Nanobody design against a helix-turn-helix protein

Target, a helix-turn-helix DNA binding domain protein: MTVQETSRDAYDSIQPDLGAKQREVLDALKMLGPLCNADLSELLGWPINSVTPRVRELVQRGRVVEAHRGPGGATGRTVIFWSATTKG

Starting nanobody, numbered sequentially like the target: QVQLVESGGGLVQAGGSLRLSCAASGSTSGARLRGWYRQAPGKQRELVAAILKSETLLYADSVKGRFTLSRDNAKNTVYLQMNSLKPEDTAVYYCNVQSSTSYWGQGTQVTVSS

Predicted structure:
Amino acid sequence: MTVQETSRDAYDSIQPDLGAKQREVLDALKMLGPLCNADLSELLGWPINSVTPRVRELVQRGRVVEAHRGPGGATGRTVIFWSATTKG
Amino acid sequence: QVQLVESGGGLVQAGGSLRLSCAASGSTSGARLRGWYRQAPGKQRELVAAILKSETLLYADSVKGRFTLSRDNAKNTVYLQMNSLKPEDTAVYYCNVQSSTSYWGQGTQVTVSS
């Protein structure tokens, strides 16, 4: 009988699995502390346009927040440094 | 073609220090990352310390304040100074240079006894 399992699965949908790239970004921030998108690009070996959407997605899910702003990346322009949230 | 040779590993008591060296044969100009990873038995390889192309220094939280990464460009060599070593630092340490391809050393064992 799986009716109760189906109902429980619907209520469990509030904690969806992260995609592989989202998890790599989140793990980097958890292990290394605040990084900007350029740091993540260099660290992970991804084009910046692959990093930026993953960070936005993690922010939307509440897993990543702005930690501070400061000079970053090769340009030295003021950028956002991202942090993994302590709550998850 | 780049070959990386690590040295400086060994057995040390907790609280001690070691300095790892990684000499590169061949040009590493333009690499996006130079640094050190480590892997303990049964665990996944993890980043310990790196210098990015932007010259940003990154350290794993578990080693911040204890480990220092440095470079000697004239010798084409990267160093990891490891102070206040703990038993949980026991691992094989790998030098890594990432550019269009990823180059790895053969690894050097660091064992920290209590």
């Amino acid at each position: 009988m799986t009716v109760q399992e189906t109902s429980r699965d619907a209520y469990d949908s509030i904690q969806p699995d992260l995609g592989a790239k989202q998890r790599e970004v989140l793990d980097a921030l958890k292990m290394l502390g605040p990084l900007c998108n350029a740091d993540l690009s260099e660290l992970l070996g991804w084009p910046i346009n692959s990093v930026t959407p993953r960070v936005r997605e993690l922010v939307q899910r509440g897993r990543v927040v702005e930690a501070h702003r400061g000079p970053g990346g090769a340009t030295g322009r003021t950028v956002i440094f991202w942090s993994a949230t302590t709550k998850g | 073609q780049v070959q990386l040779v690590e040295s400086g590993g060994g057995l040390v008591q907790a609280g001690g220090s070691l300095r790892l060296s990684c000499a590169a044969s061949g040009s590493t100009s333009g690499a996006r990352l130079r640094g050190w990873y480590r892997q303990a038995p049964g665990k996944q390889r993890e980043l310990v310390a790196a210098i990015l192309k932007s010259e940003t220094l990154l350290y794993a939280d578990s080693v911040k304040g204890r480990f220092t990464l440095s470079r000697d460009n004239a010798k084409n060599t990267v160093y990891l100074q490891m102070n206040s070593l703990k038993p949980e630092d026991t691992a094989v340490y790998y030098c890594n240079v990432q550019s269009s391809t990823s180059y790895w050393g053969q690894g050097t064992q660091v064992t920290v006894s209590s």

All structures here are computer models, and every effect on binding is predicted from them rather than measured.

1. Suppose Y59H is present in the starting nanobody. Is it predicted to be a poorer binder? Result: No, a better one. In CDR2, histidine only grazes target Leu32, just as tyrosine does, so the contacts leave the gain unexplained. This mutant becomes the template, the best design so far, on which changes are made.

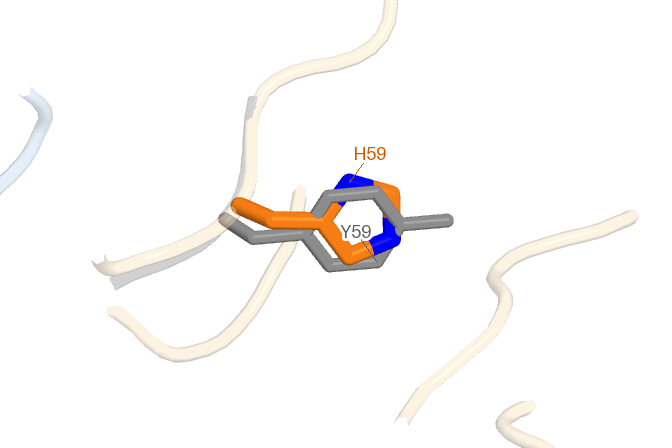
Y59H, with the old side chain gray and the new one orange; target residues are blue in close-ups, though none is near enough to draw here. Here and below, any dashes link polar atoms that lie close in one sampled model; the discussion ignores those that don't recur across predictions.

2. How does predicted affinity respond to S54D with L58M, both in CDR2? Result: It falls sharply. Ser54 hydrogen-bonds to target Glu42 and Leu58 rests against target Leu43, but the mutant has no reliable docked position. Aspartate beside a glutamate may be repelled, although methionine could share the blame. Both changes are dropped.

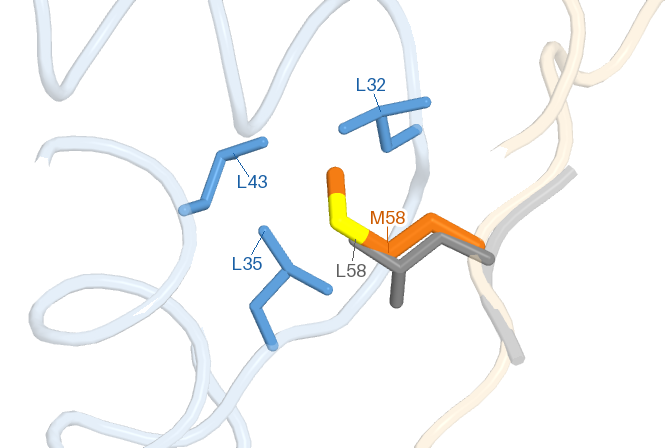
L58M laid onto the earlier pose, with target Leu32, Leu35 and Leu43.

3. Could you say whether S54T is favourable for binding? Result: Yes, it is predicted to be. Serine's hydrogen bonds to target Glu42 give way to one between threonine and target Asp39, plus packing against target Ala38 and Gly73. Threonine keeps a hydroxyl and adds a methyl group, which plausibly offsets the hydrogen bonds lost at binder Lys53, Asp61 and Lys64. Thr54 joins the template.

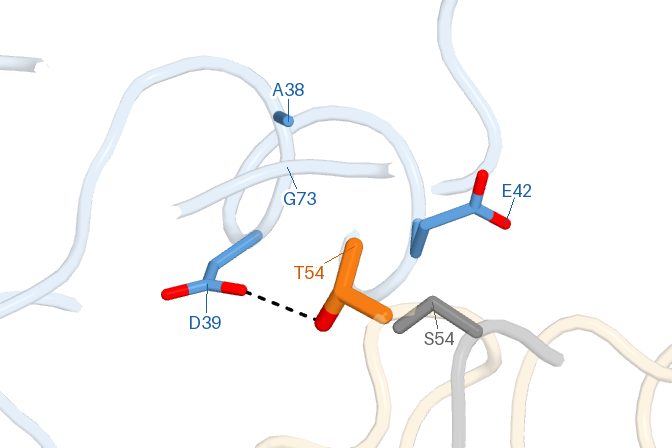
S54T with target Ala38, Asp39, Glu42 and Gly73.

4. If you try T54L, what do you anticipate? Result: A decline in predicted binding. Leucine lies against target Glu42, Gly73 and Ala74 and bonds to Glu42 through its backbone, but has no hydroxyl for target Asp39. Binder Leu52 also loses target Leu43. In this pose the new contacts apparently fail to repay those losses, and Thr54 stays.

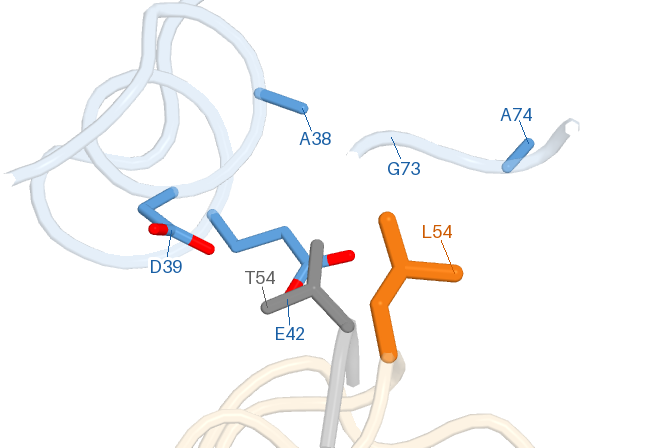
T54L with target Ala38, Asp39, Glu42, Gly73 and Ala74.

5. Is the R32S mutant, changed in CDR1, expected to bind less well than the template? Result: Yes, less well. Arginine hydrogen-bonds to the backbone of target Glu42 and reaches target Gly45. Serine keeps that bond, adds another to Glu42 and meets target Leu43, but the binder shifts and its Leu52 loses Glu42. Arginine's length and charge may suit this acidic surface better, and it stays.

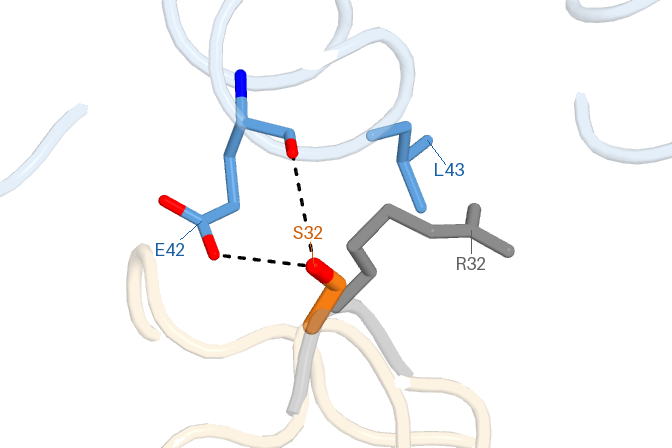
R32S, with the old binder laid onto the new pose, beside target Glu42 and Leu43.

6. Does L52V in CDR2, together with Q98H in CDR3, make the binder stick better? Result: No, predicted binding is much worse. Leu52 nestles against helical target residues Asp39, Glu42 and Leu43, whereas Gln98 only brushes Leu43. The mutant finds no convincing pose. The shorter valine is the likelier culprit, but the pair cannot prove it. Neither is kept.

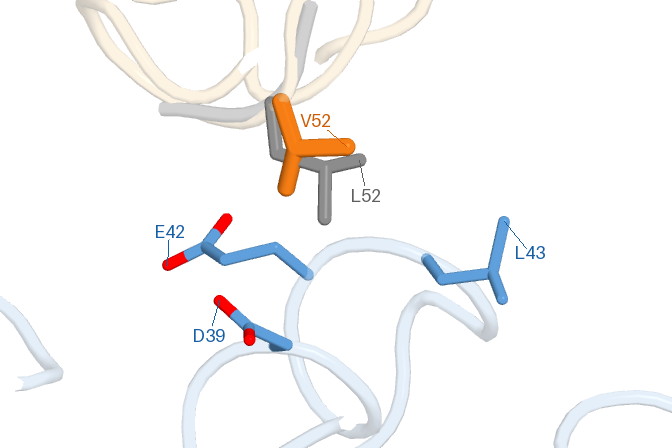
L52V laid onto the earlier pose, with target Asp39, Glu42 and Leu43.

7. Suppose R32L and H59Y are present. Is this a poorer binder? Result: Yes, it is predicted to be far poorer. No dependable complex emerges. Leucine cannot make Arg32's side-chain hydrogen bond to the backbone of target Glu42, and tyrosine undoes an earlier gain at a position that merely skims target Met31 and Leu32. Both may cost something, and the template stands.

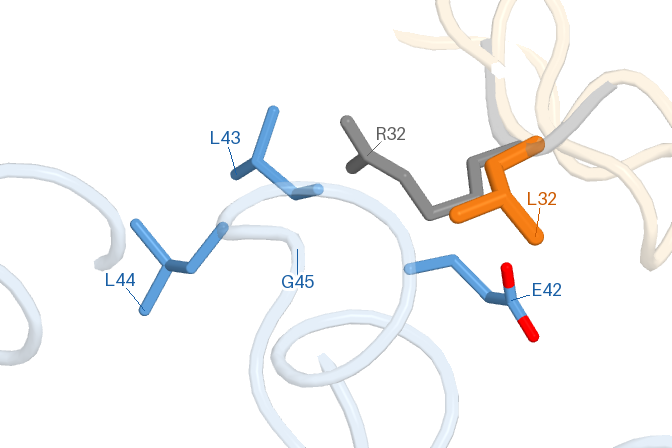
R32L laid onto the earlier pose, with target Glu42, Leu43, Leu44 and Gly45.

8. What happens to predicted affinity with K53R and E55G, both in CDR2? Result: It rises. Lysine simply lies against target Glu42, while arginine also forms a salt bridge with it. Neither residue at binder position 55 holds a steady contact, though glycine removes a negative charge near an acidic patch and frees the loop. Either change could be responsible, and both enter the template.

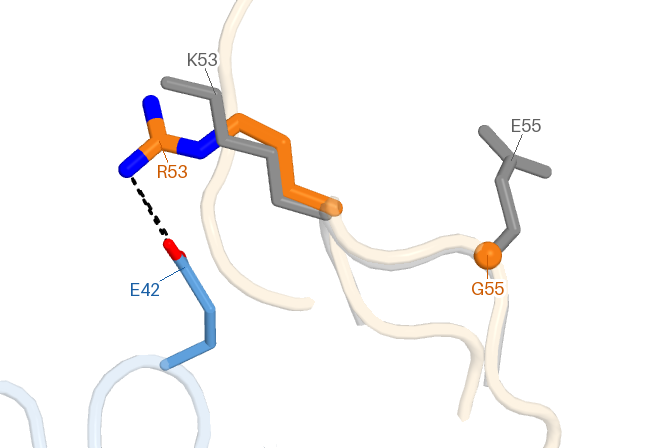
K53R and E55G with target Glu42.

9. Would you call L52F a favourable change? Result: No, it is predicted to be highly unfavourable. Leu52 fits against target Asp39 and Leu43, and with phenylalanine the binder has no credible placement. Both side chains are hydrophobic, so the rigid ring is probably the wrong size or shape. Leu52 stays.

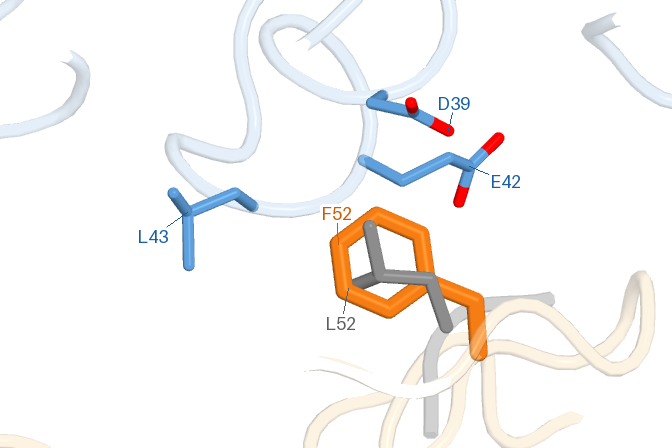
L52F laid onto the earlier pose, with target Asp39, Glu42 and Leu43.

10. If you try Q98V, what outcome do you expect? Result: Essentially no change in predicted binding. Glutamine's glancing touch on target Leu43 disappears, and valine makes no lasting contact. This CDR3 position seems to contribute little, and the template keeps Gln98.

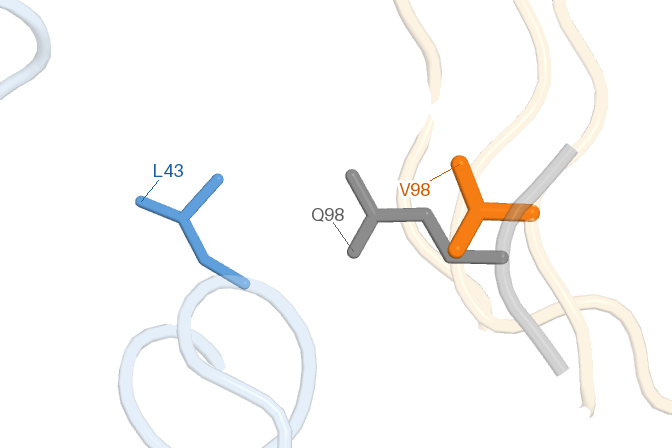
Q98V with target Leu43.

11. Does the mutant with R53K and T54P bind less well than the template? Result: Yes, far less well in the prediction. Arg53's salt bridge to target Glu42 and Thr54's hydrogen bond to target Asp39 are both at stake, and no trustworthy pose remains. Proline lacks a hydroxyl and a backbone NH and may distort CDR2, but its effect cannot be separated from lysine's. Both are discarded.

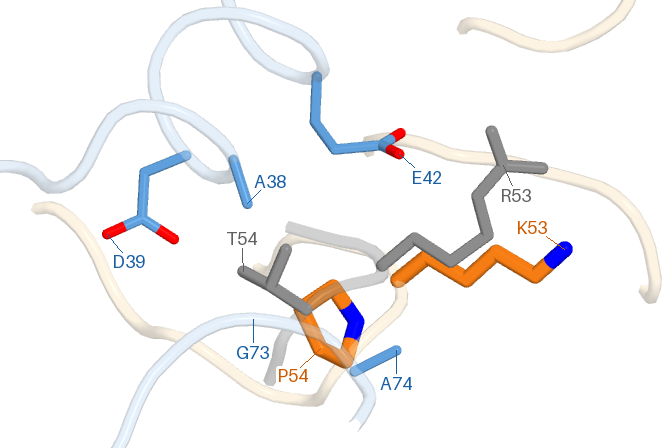
T54P and R53K laid onto the earlier pose, with target Ala38, Asp39, Glu42, Gly73 and Ala74.

12. In your view, does L33D in CDR1, with L58P, improve binding? Result: No, predicted binding gets much worse. Binder Leu33 lightly touches target Leu43, and binder Leu58 leans on target Leu32. The mutant docks nowhere with confidence. A charge facing a hydrophobic patch could do this, as could a proline straining the backbone. Both leucines stay.

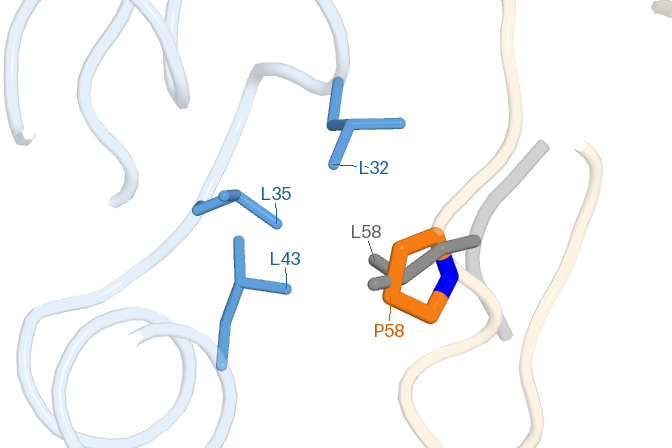
L58P laid onto the earlier pose, with target Leu32, Leu35 and Leu43.

13. Suppose L52K is present. Does the binder become poorer? Result: Yes, much poorer by prediction. Lysine might seem a natural partner for target Asp39, but leucine's packing against that residue and target Leu43 gives way to an unsettled complex. Taken with phenylalanine, this suggests a site needing both nonpolar character and leucine's shape. Leu52 remains.

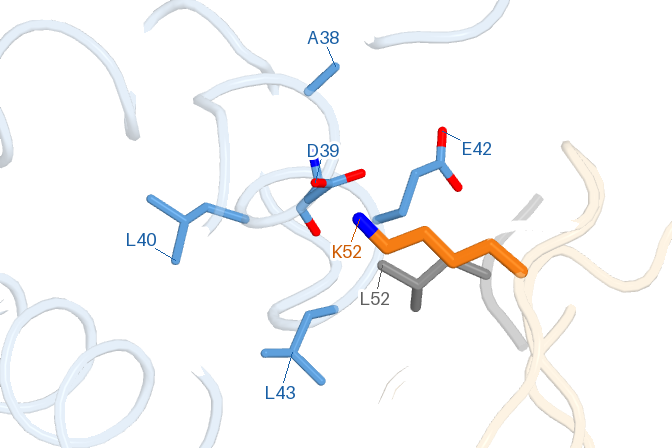
L52K laid onto the earlier pose, with target Ala38, Asp39, Leu40, Glu42 and Leu43.

14. Describe the effect of T54S with T56H, both in CDR2. Result: Predicted affinity falls steeply. Serine gives up target Ala38 and the hydrogen bond to target Asp39, bonding instead to target Glu42 through its backbone. Histidine preserves Thr56's contacts with Asp39 and adds target Phe81, but binder Arg53 stops packing against Glu42. Reversing S54T probably contributes, though the contacts hardly explain so large a fall. Neither change is kept.

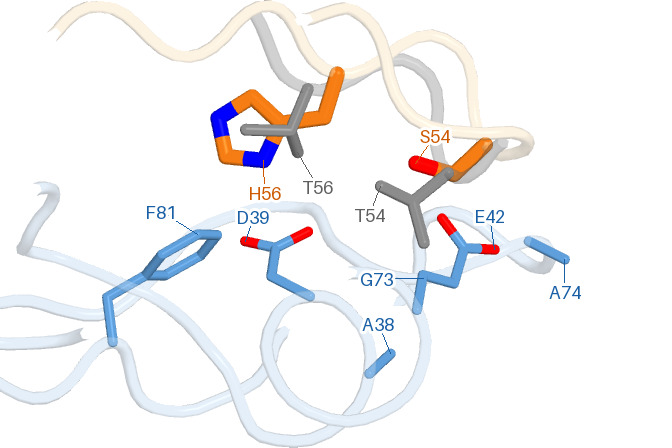
T54S and T56H with target Ala38, Asp39, Glu42, Gly73, Ala74 and Phe81.

15. Could you say whether L33W with T54L is favourable? Result: Yes, the prediction is favourable. Where Leu33 only grazes target Leu43, tryptophan spreads across target Ala28, Met31, Leu32 and Leu43, a hydrophobic helical patch suited to a broad ring. Leu54 trades Thr54's contacts for packing and a backbone hydrogen bond with target Glu42. The binder shifts: its Arg32 now forms a salt bridge with target Glu24 and its Tyr37 bonds to the backbone of Met31, while its Arg53 loses the salt bridge to Glu42. Since T54L alone hurt an earlier template, tryptophan is the likelier source of the gain, though it is not tested alone. Both enter the template.

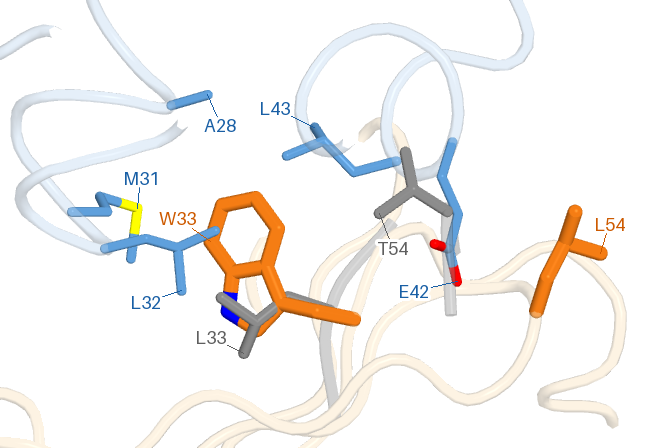
T54L and L33W, with the old binder laid onto the new pose, beside target Ala28, Met31, Leu32, Glu42 and Leu43.

16. If you try W33Y, what do you anticipate? Result: A decline in predicted binding. Tyrosine retains target Leu32 and Leu43 but misses target Ala28 and Met31. Its smaller ring apparently covers too little of the patch, so Trp33 stays.

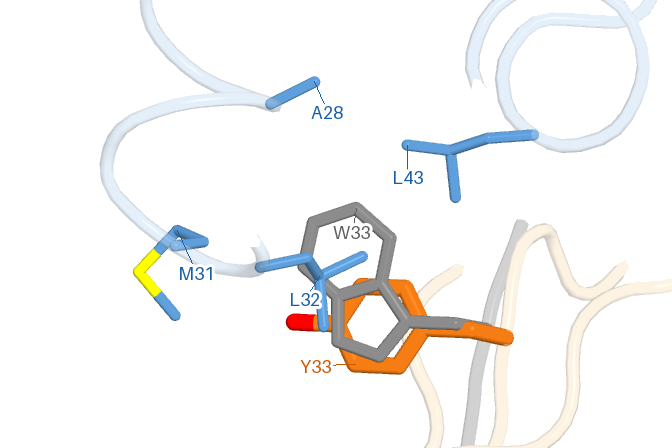
W33Y with target Ala28, Met31, Leu32 and Leu43.

17. Is the mutant with R32I and W33A expected to bind less well than the template? Result: Yes, far less well. Isoleucine cannot form Arg32's salt bridge with target Glu24, and alanine is too small to cover Trp33's hydrophobic patch. No secure pose is found, and the two losses cannot be weighed separately. The template is unchanged.

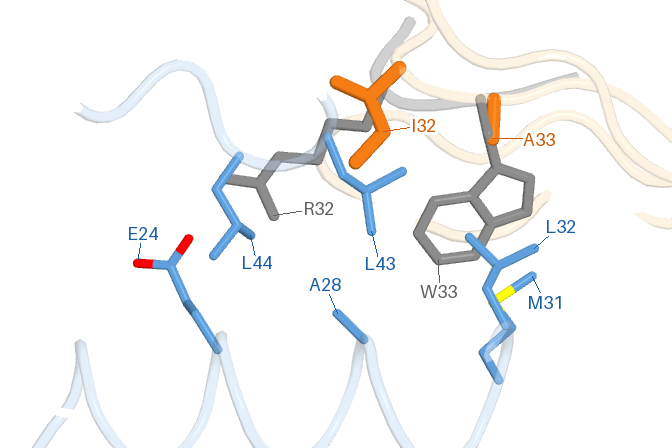
W33A and R32I with target Glu24, Ala28, Met31, Leu32, Leu43 and Leu44.

18. What do you think: does R53K make the binder stick better? Result: No, predicted binding is much worse. Arg53 now lies along target Glu42 and Leu43 and hydrogen-bonds to both backbones, whereas lysine scarcely reaches Glu42. Binder Trp33 also loses target Ala28, and binder Thr56 loses its backbone bond to Glu42. The charge is the same, so arginine's reach and branched hydrogen-bonding tip seem to be what matters. Arg53 stays.

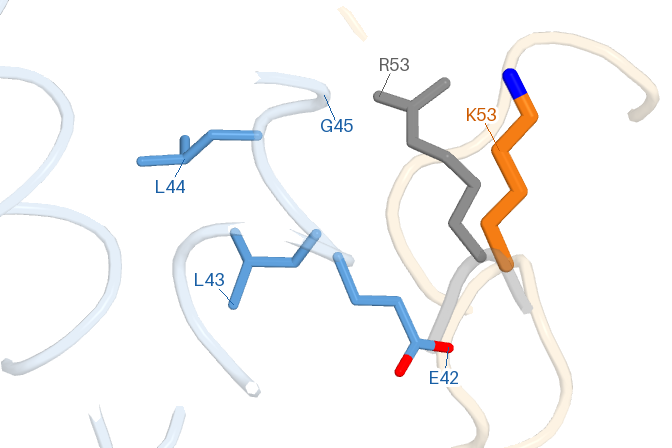
R53K with target Glu42, Leu43, Leu44 and Gly45.

19. Suppose R53H is present. Is this a poorer binder? Result: Yes, predicted to be far poorer. Histidine makes only a faint contact with target Glu42, arginine's hydrogen bonds to the target backbone vanish, and binder Trp33 again slips off target Ala28. A short ring apparently cannot replace the guanidinium group either, and Arg53 is retained.

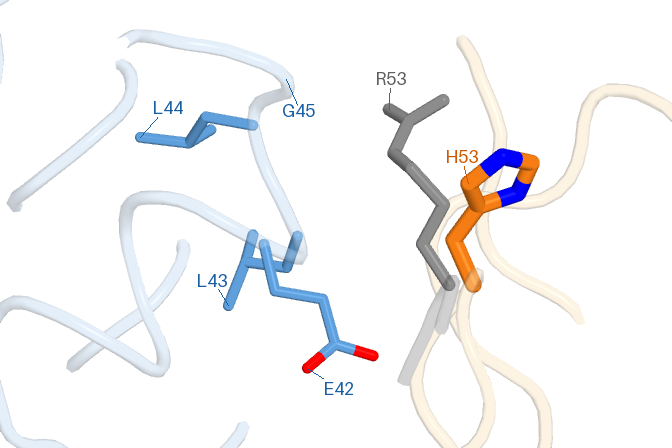
R53H with target Glu42, Leu43, Leu44 and Gly45.

The best design overall is mutant 15, which differs from the start by L33W, K53R, S54L, E55G and Y59H. It is predicted to bind far better than the starting nanobody, through a confidently modelled interface.

Its sequence: QVQLVESGGGLVQAGGSLRLSCAASGSTSGARWRGWYRQAPGKQRELVAAILRLGTLLHADSVKGRFTLSRDNAKNTVYLQMNSLKPEDTAVYYCNVQSSTSYWGQGTQVTVSS

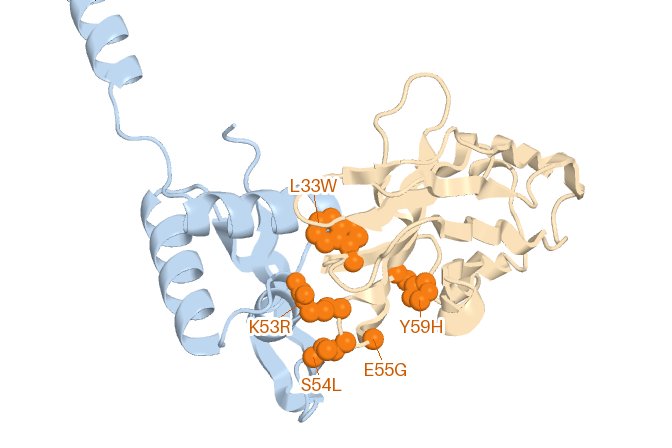
The whole final complex, with the target pale blue, the binder pale orange and the side chains that differ from the start as orange spheres.

What does this target want from a binder? The predictions favor a large aromatic side chain, Trp33, over the hydrophobic patch of target Ala28, Met31, Leu32 and Leu43. Binder Tyr37, Leu47, Leu58 and Trp104 extend that cover across target Met31, Leu32 and Leu35. Beside it, they favor a snug leucine at binder position 52, against target Asp39, Glu42 and Leu43, and arginines at binder positions 32 and 53, the first pairing with target Glu24 and the second bonding to the backbone of target Glu42 and Leu43.

Binder residues 54 to 56 hold target Glu42 largely through their backbone. The preferred side chain at 54 may depend on the pose: threonine leads before the shift that comes with mutant 15, which carries leucine. The predictions argue against a smaller ring at 33, phenylalanine or lysine at 52, serine at 32, and lysine or histidine at 53. Prolines in CDR2 and aspartate at 33 or 54 also look risky, though they appear only in paired changes.